# Mutating an antibody Fv against a PRD domain-containing protein

Target, from an Enterobacterales PRD domain-containing protein: MEQRLQILASANLISAEVHQGMLKVVNKLEQQWGLVIRNSQGQMAITHMANALMRCARGEPVAAMDNELFSEVVESELFERLQMINNDLLSEFSIQIPESEKTYLLSNLYALHLAQAD

Starting antibody: VH: EVQLVQSGAEVKKPGSSVKVSCKASGYPLRRGLYSWVRQAPGQGLEWMGEIVPLFKTTYYAQKFQGRVTITADESTSTAYMELSSLRSEDTAVYYCARKDTKRGRTPDYWGQGTLVTVSS VL: NFMLTQPHSVSESPGKTVTISCTRSSGSIGSNYVQWYQQRPGSAPTTVIYRNSERPSGVPDRFSGSIDSSSNSASLTISGLKTEDEADYYCQSRDGELLTTVFGGGTKLTVL

Computed backbone of the complex, before any changes:
């Protein structure tokens, strides 16, 4: 987790501000929200969020996830919790995140829950 | 109610591969999590791996890593498990099982099982 | 990776209560939910308990599940035993670090 964020920062792929905020995101996910993130799915979610923040800082957000696929996330019993988690994580950054990018951030949190939900 | 119908029994030679299908009726594949579990004669249940079709993510038991491939085809509502480099100890009944991801509390539903016999 | 250990067999008389244990070898039993499956001879398994203690629709309330952090174990309890309860029973949990699923070795329940 932290080593991968350090590699991205050292390679100038993420800013120092995104790097420091993402270290706080890792801590929040484990300590506040109780998610098991020390796995392949957690590493993917953290890396994706870091890259999404950099895209938004450059003014280059991606288009929203396909509505039919995203409806599966919205219709889950977890959706309100996913929104609470996502809002709390984004509160560590001043970078504006459009709704189009939030579809992927929420979907990655959902995938993280499904990966450990057995 | 979801029904899982698996492909028929197979007899295979050592070193070959088998691909077992699991057709889910009444539900889009993207609303499920599909697991593959095998049971050798007189033995217990052994988890092989799973797929989340919505995200196309797969997870495999370490024992089967490199030999097992789990896929899903949304257009046919069918999940697949392929096991390569078969050995006699791979003789087992292979089950698929489904959990509804939307509700988070839906219990597993199991297919009828597929007997795969590996003999020389 | 961890193991889930179950007794090989248990037996009890009709109308009595039986408890089947499921002990986790490393890490906490409370780290992930425990499921219980019933398998009758020649049949696919069916879920009798999920999320430690919840019953699917159609499973009688004489089936109950619990976990105990002090013994690092889960338990399936079947009260008012009936002859149709004779089956193999498996516990199952997940390894959240490997993202893998672990089954217990199974317990043969005999109703005498």
């Amino acid at each position: 987790m932290e080593q991968r964020l350090q590699i991205l920062a050292s390679a100038n792929l993420i800013s120092a501000e995104v790097h420091q905020g993402m270290l706080k995101v890792v801590n929040k996910l484990e300590q506040q929200w109780g998610l098991v993130i020390r796995n392949s799915q957690g590493q993917m979610a953290i890396t994706h969020m870091a890259n999404a923040l950099m895209r938004c800082a450059r003014g280059e957000p991606v288009a929203a996830m396909d509505n039919e696929l995203f409806s599966e996330v919205v219709e889950s019993e977890l959706f309100e919790r996913l929104q609470m988690i996502n809002n709390d994580l984004l509160s560590e950054f001043s970078i504006q995140i459009p709704e189009s990018e939030k579809t992927y951030l929420l979907s990655n949190l959902y995938a993280l829950h499904l990966a450990q939900a057995d | 109610e979801v029904q899982l119908v698996q492909s028929g029994a197979e007899v295979k030679k050592p070193g070959s591969s088998v691909k077992v299908s699991c057709k889910a009726s009444g539900y889009p594949l993207r609303r499920g999590l599909y697991s593959w579990v095998r049971q050798a004669p007189g033995q217990g249940l052994e988890w092989m791996g799973e797929i989340v079709p919505l995200f196309k993510t797969t997870y495999y038991a370490q024992k089967f890593q490199g030999r097992v491939t789990i896929t899903a085809d949304e257009s046919t509502s069918t999940a697949y498990m392929e096991l390569s480099s078969l050995r006699s100890e791979d003789t087992a009944v292979y089950y698929c099982a489904r959990k509804d991801t939307k509700r988070g509390r839906t219990p597993d539903y199991w297919g009828q099982g597929t007997l795969v016999t590996v003999s020389s | 990776n961890f193991m889930l250990t179950q007794p090989h067999s248990v037996s009890e008389s009709p109308g009595k209560t039986v408890t089947i244990s499921c002990t986790r070898s490393s890490g906490s039993i409370g780290s992930n939910y425990v499921q219980w499956y019933q398998q009758r001879p020649g049949s696919a398994p069916t879920t009798v308990i999920y999320r430690n203690s919840e019953r699917p629709s159609g499973v009688p309330d004489r089936f109950s599940g619990s976990i105990d952090s002090s013994s690092n174990s889960a338990s399936l309890t079947i009260s008012g035993l009936k002859t149709e309860d004779e089956a193999d029973y498996y516990c199952q949990s997940r390894d959240g670090e490997l993202l893998t699923t672990v089954f217990g070795g199974g317990t043969k329940l005999t109703v005498l």

The site on the target includes an acidic stretch from E68 to E77, a largely nonpolar helical face from Y110 to A115, the tail ending at D118, and a polar patch around N39. Numbering is sequential along each chain. All structures and binding effects here are computed rather than measured, so they may be mistaken.

## Heavy-chain G104P

G104, in CDR-H3, has no steady contact with the target. What does proline do here?

Result: The mutation is predicted to strengthen binding, and this design becomes the current lead. P104 rests against target L78, and heavy-chain R103 gains a salt bridge to target E77, while heavy-chain R31 loses one to target E72. Added packing and a stiffer loop may both contribute.

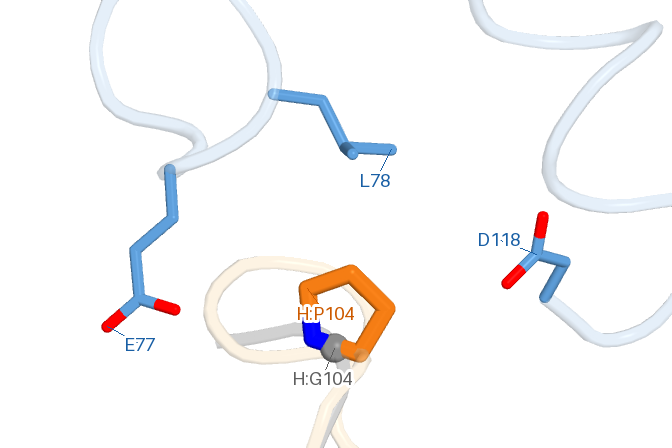
Heavy-chain G104P, with the old residue gray, the new one orange, and target E77, L78 and D118 blue. Only one of the repeated predictions is pictured each time, with dashes for its possible hydrogen bonds; some don't hold up in repeat predictions, and the text doesn't count them.

## Heavy-chain P104T

P104 now touches target L78. How does threonine compare?

Result: Threonine is predicted to improve binding further and is carried forward. It keeps the L78 contact and hydrogen-bonds to target E77 through both backbone and side chain. Its backbone NH and hydroxyl, donors that proline lacks, probably suit this acidic neighbor.

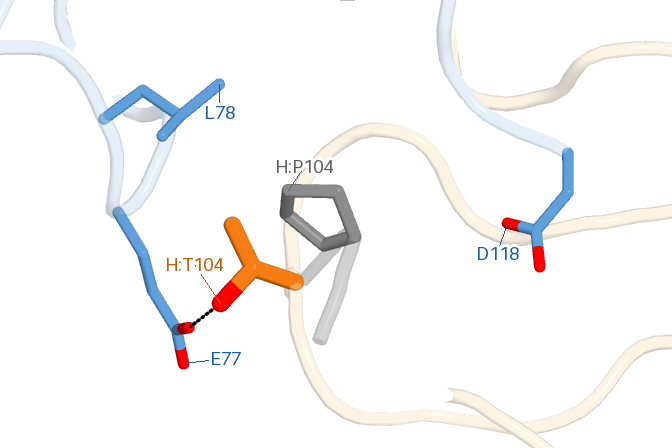
Heavy-chain P104T beside target E77, L78 and D118.

## Heavy-chain F55L

F55, in CDR-H2, lies against target S107, Y110 and A111. What happens with leucine?

Result: This is predicted to be severely damaging, and no reliable binding pose emerges. Leucine is hydrophobic too, but probably cannot cover the helical face as the broad ring does.

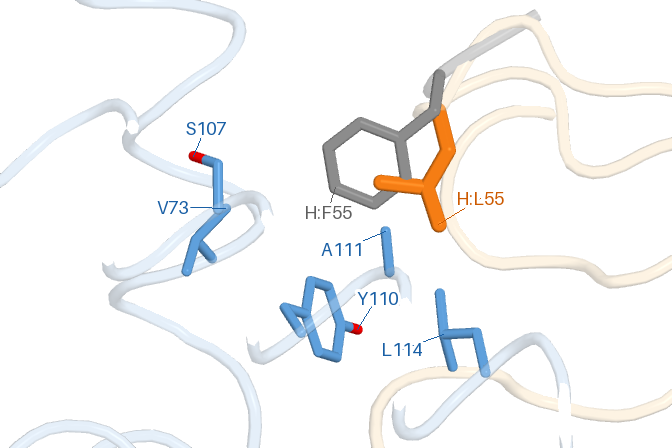
Heavy-chain F55L overlaid on the current lead's pose, near target S107, Y110 and A111.

## Heavy-chain R30H

R30, in CDR-H1, forms salt bridges with target E68 and E72. How does histidine fare?

Result: It is predicted to weaken binding, so arginine stays. H30 touches and hydrogen-bonds to E72, but both salt bridges disappear. A shorter, mostly neutral side chain seems a poorer match for these acids.

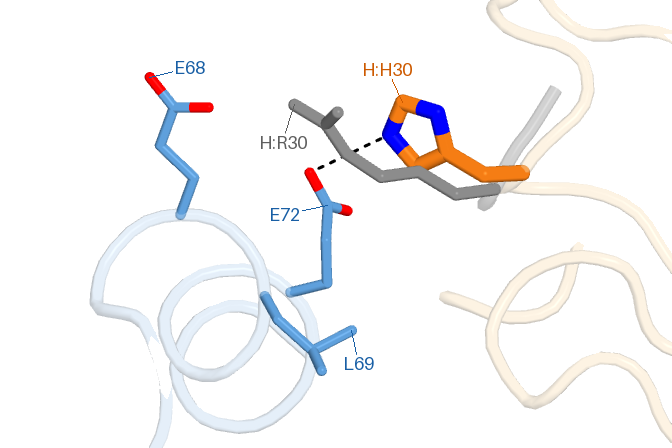
Heavy-chain R30H with target E68, L69 and E72.

## Light-chain L99Q

L99, in CDR-L3, nestles against target N39 and A115. What follows from a change to glutamine?

Result: Glutamine is predicted to impair binding greatly. The complex cannot be modelled with confidence, but a polar amide may be ill suited to packing beside the methyl group of A115.

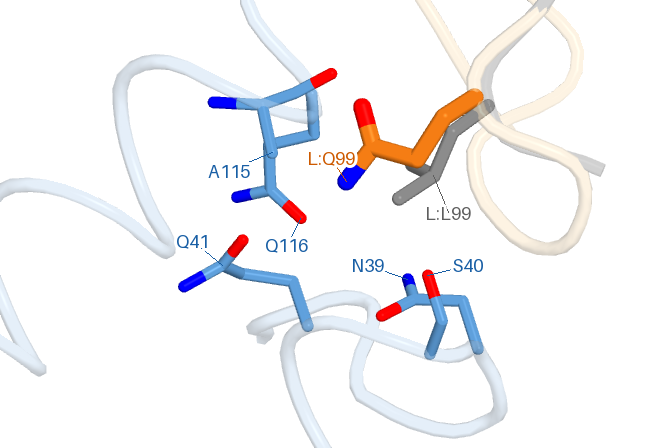
Light-chain L99Q overlaid on the current lead's pose, near target N39, Q41 and A115.

## Heavy-chain F55I

The current lead retains F55 against target S107, Y110 and A111. What does isoleucine do there?

Result: It is predicted to diminish binding sharply, leaving the pose uncertain. Together with F55L, this suggests that the ring's size and flat shape matter beyond simple hydrophobicity.

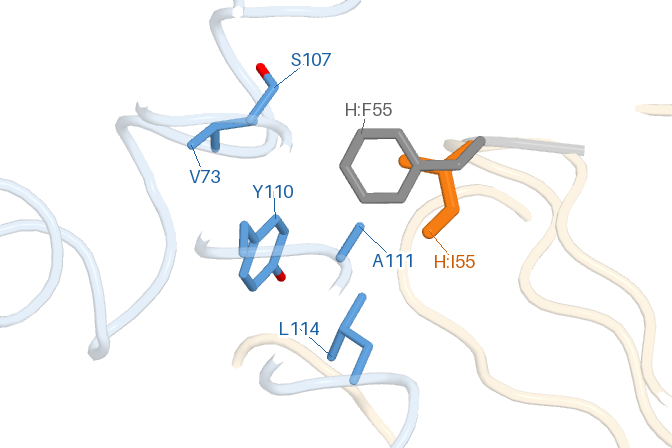
Heavy-chain F55I overlaid on the current lead's pose, near target S107, Y110 and A111.

## Light-chain Y33F

Y33, in CDR-L1, only grazes target D118. What is the effect of removing its hydroxyl?

Result: The mutation is predicted to be tolerated, with no clear gain, and is not kept. Phenylalanine brushes D118 just as lightly, so the hydroxyl appears to contribute little.

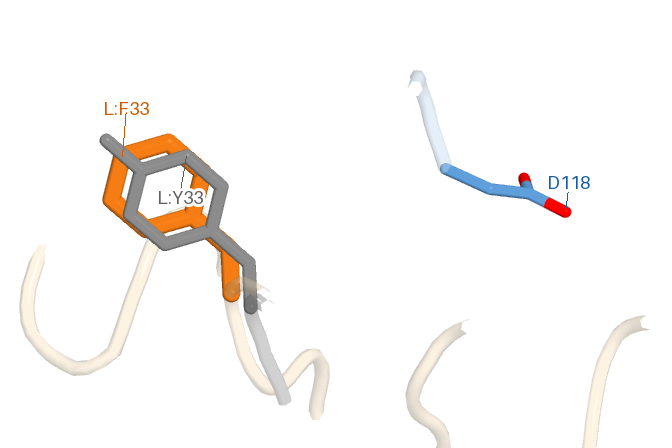
Light-chain Y33F beside target D118.

## Heavy-chain K102I

K102, in CDR-H3, lies along target E75 and forms a salt bridge with it, while its backbone hydrogen-bonds to that of target E77. How does isoleucine compare?

Result: A large loss of binding is predicted, with no dependable pose. Isoleucine removes the charge, and its branching near the backbone may also disturb the pairing with E77.

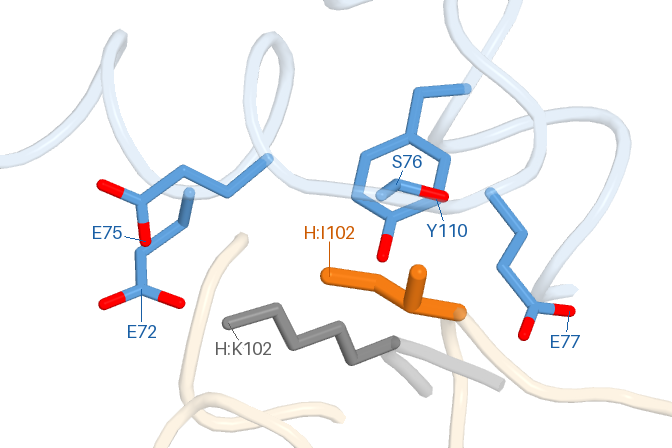
Heavy-chain K102I overlaid on the current lead's pose, near target E72, E75 and E77.

## Light-chain L99F

L99 still contacts target N39 and A115. What if it becomes phenylalanine?

Result: The ring is predicted to weaken binding severely, and the antibody cannot be placed reliably. Since glutamine also fares badly, the position probably needs leucine's size and shape as well as its nonpolar character.

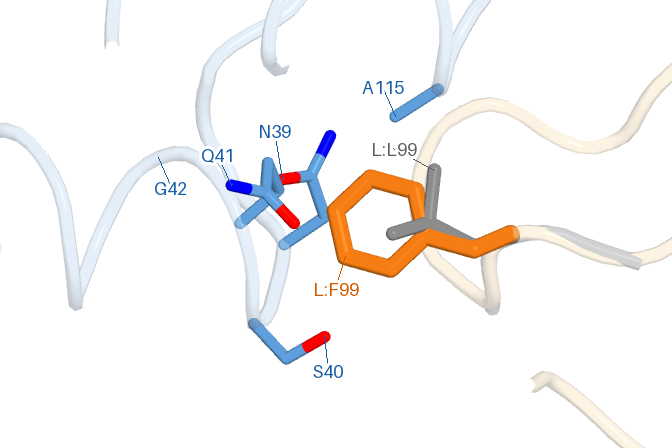
Light-chain L99F overlaid on the current lead's pose, near target N39, Q41 and A115.

## Light-chain R51L

R51, in CDR-L2, makes only glancing contact with target D118. What does leucine change?

Result: This mutation is predicted to be highly damaging, and the pose is unresolved. So slight a contact does not explain the loss, though positive charge near the target's acidic tail may matter.

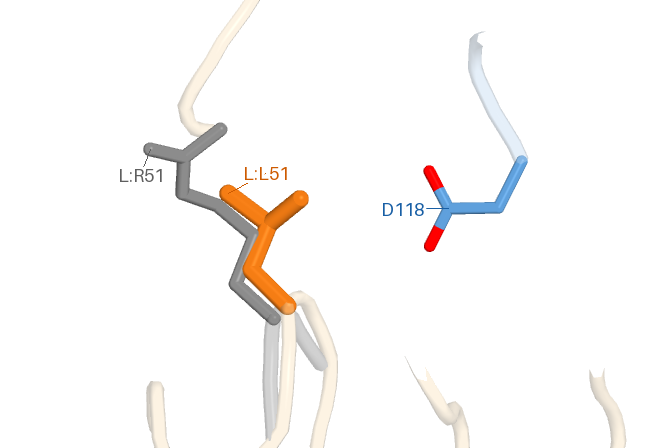
Light-chain R51L overlaid on the current lead's pose, near target D118.

## Heavy-chain K99H

In the current lead, K99 of CDR-H3 lightly touches target A117 and D118. What happens with histidine?

Result: Histidine is predicted to diminish binding. Only a faint contact with A117 remains, so lysine's reach and charge may be useful near D118.

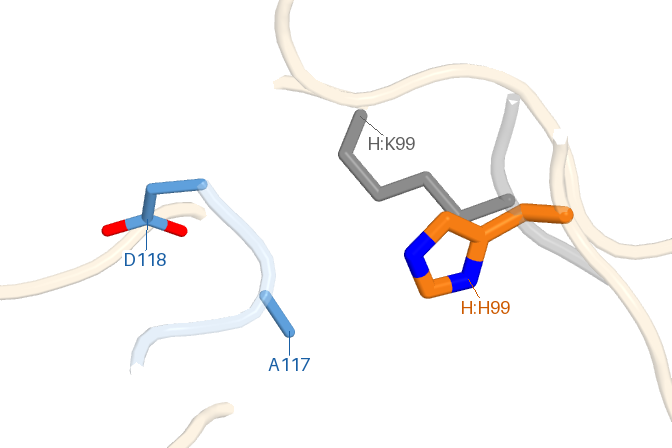
Heavy-chain K99H with target A117 and D118.

## Heavy-chain K102V

K102 still pairs with target E75 and the backbone of target E77. How does valine fare?

Result: Valine is predicted to impair binding heavily and yields no trustworthy pose. Like isoleucine, it is uncharged and branches near the backbone, so these designs cannot separate charge from shape.

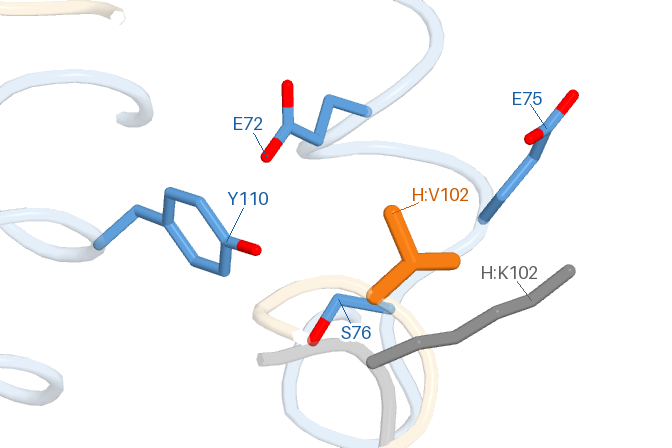
Heavy-chain K102V overlaid on the current lead's pose, near target E72, E75 and S76.

## Light-chain E97R

E97, in CDR-L3, skims target R38 and N39. What does reversing its charge do?

Result: Predicted binding is essentially unchanged, and glutamate stays. Arginine makes the same marginal contacts, suggesting little charge preference here. Elsewhere, heavy-chain K102 loses its salt bridge to target E75, so that bridge may be only part of the lysine's value.

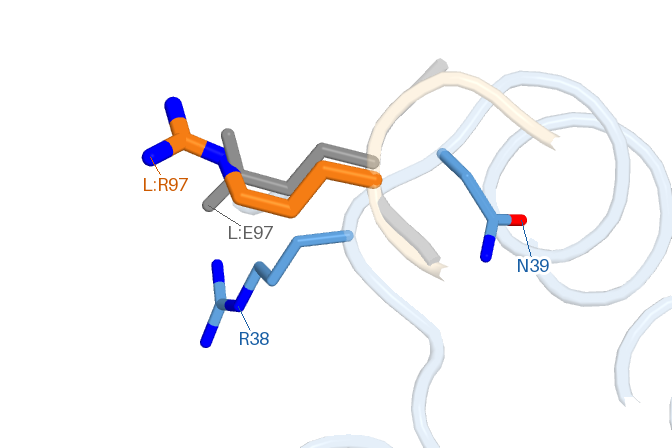
Light-chain E97R beside target R38 and N39.

## Light-chain S31F

S31, in CDR-L1, makes no consistent contact with the target. What is the effect of phenylalanine?

Result: It is predicted to weaken binding greatly. F31 has no steady contact either, but the antibody adopts a different pose. Direct contacts offer no explanation, although the bulky ring might reshape the loop.

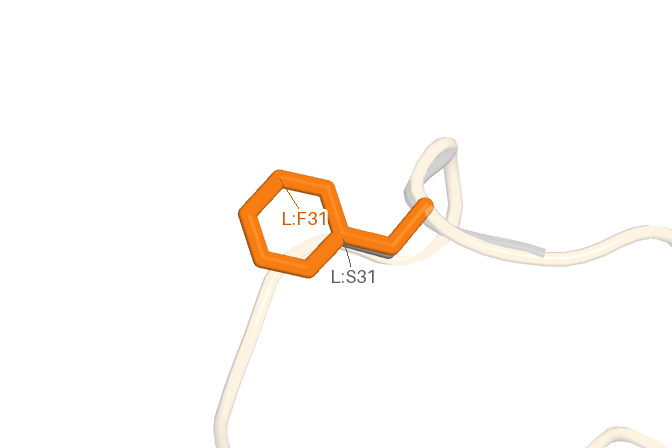
Light-chain S31F, with the earlier antibody overlaid on this design's pose and no target residue close enough to draw.

## Heavy-chain L33K

L33, in CDR-H1, just reaches target L114. What does lysine do here?

Result: Lysine is predicted to boost binding, and this design becomes the current lead. K33 hydrogen-bonds to the backbone of target L114 and A117, and light-chain N32 gains a hydrogen bond to the backbone of target Q116. The lysine's amino group probably suits the carbonyls left exposed where the helix ends.

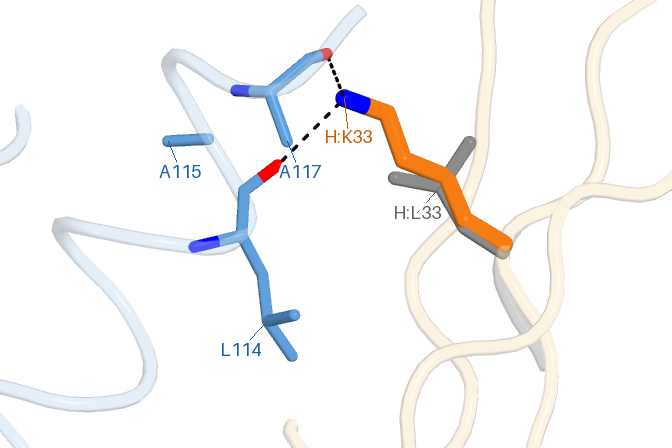
Heavy-chain L33K with target L114, A115 and A117.

## Heavy-chain L33K and G104T together

The best design overall carries these two mutations and is predicted to bind far more strongly than the starting antibody.

Final sequence: VH: EVQLVQSGAEVKKPGSSVKVSCKASGYPLRRGKYSWVRQAPGQGLEWMGEIVPLFKTTYYAQKFQGRVTITADESTSTAYMELSSLRSEDTAVYYCARKDTKRTRTPDYWGQGTLVTVSS VL: NFMLTQPHSVSESPGKTVTISCTRSSGSIGSNYVQWYQQRPGSAPTTVIYRNSERPSGVPDRFSGSIDSSSNSASLTISGLKTEDEADYYCQSRDGELLTTVFGGGTKLTVL

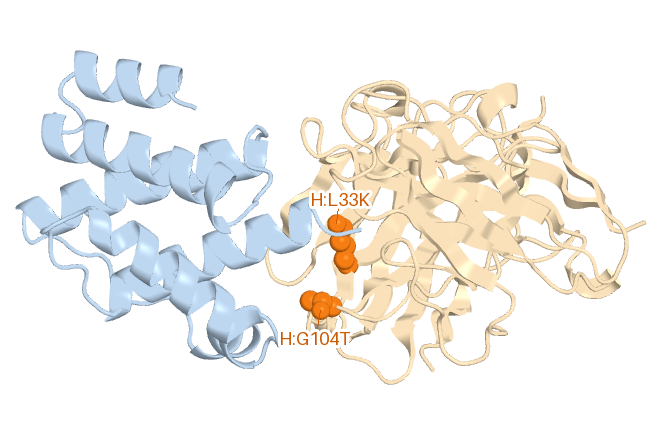
The final complex, with the target pale blue, the antibody pale orange, and heavy-chain K33 and T104 as orange spheres.

On this target's helical face, the predictions favor close nonpolar packing: phenylalanine at heavy-chain 55 against Y110 and A111, and leucine at light-chain 99 against A115 and nearby N39. Around that face they favor hydrogen-bond donors, with heavy-chain T104 meeting target E77 and heavy-chain K33 meeting the end of the helix.

Near the target's acids, they prefer long, positive side chains: heavy-chain R30, K99 and K102, and light-chain R51. Salt bridges may not be the whole reason, since R30 packs only against target L69 in the final model.

Light-chain 33 and 97 appear to allow some variation. The predictions argue against swapping the heavy-chain F55 ring for an aliphatic side chain, making light-chain L99 polar or aromatic, neutralizing those positive residues, or placing a bulky ring at light-chain 31.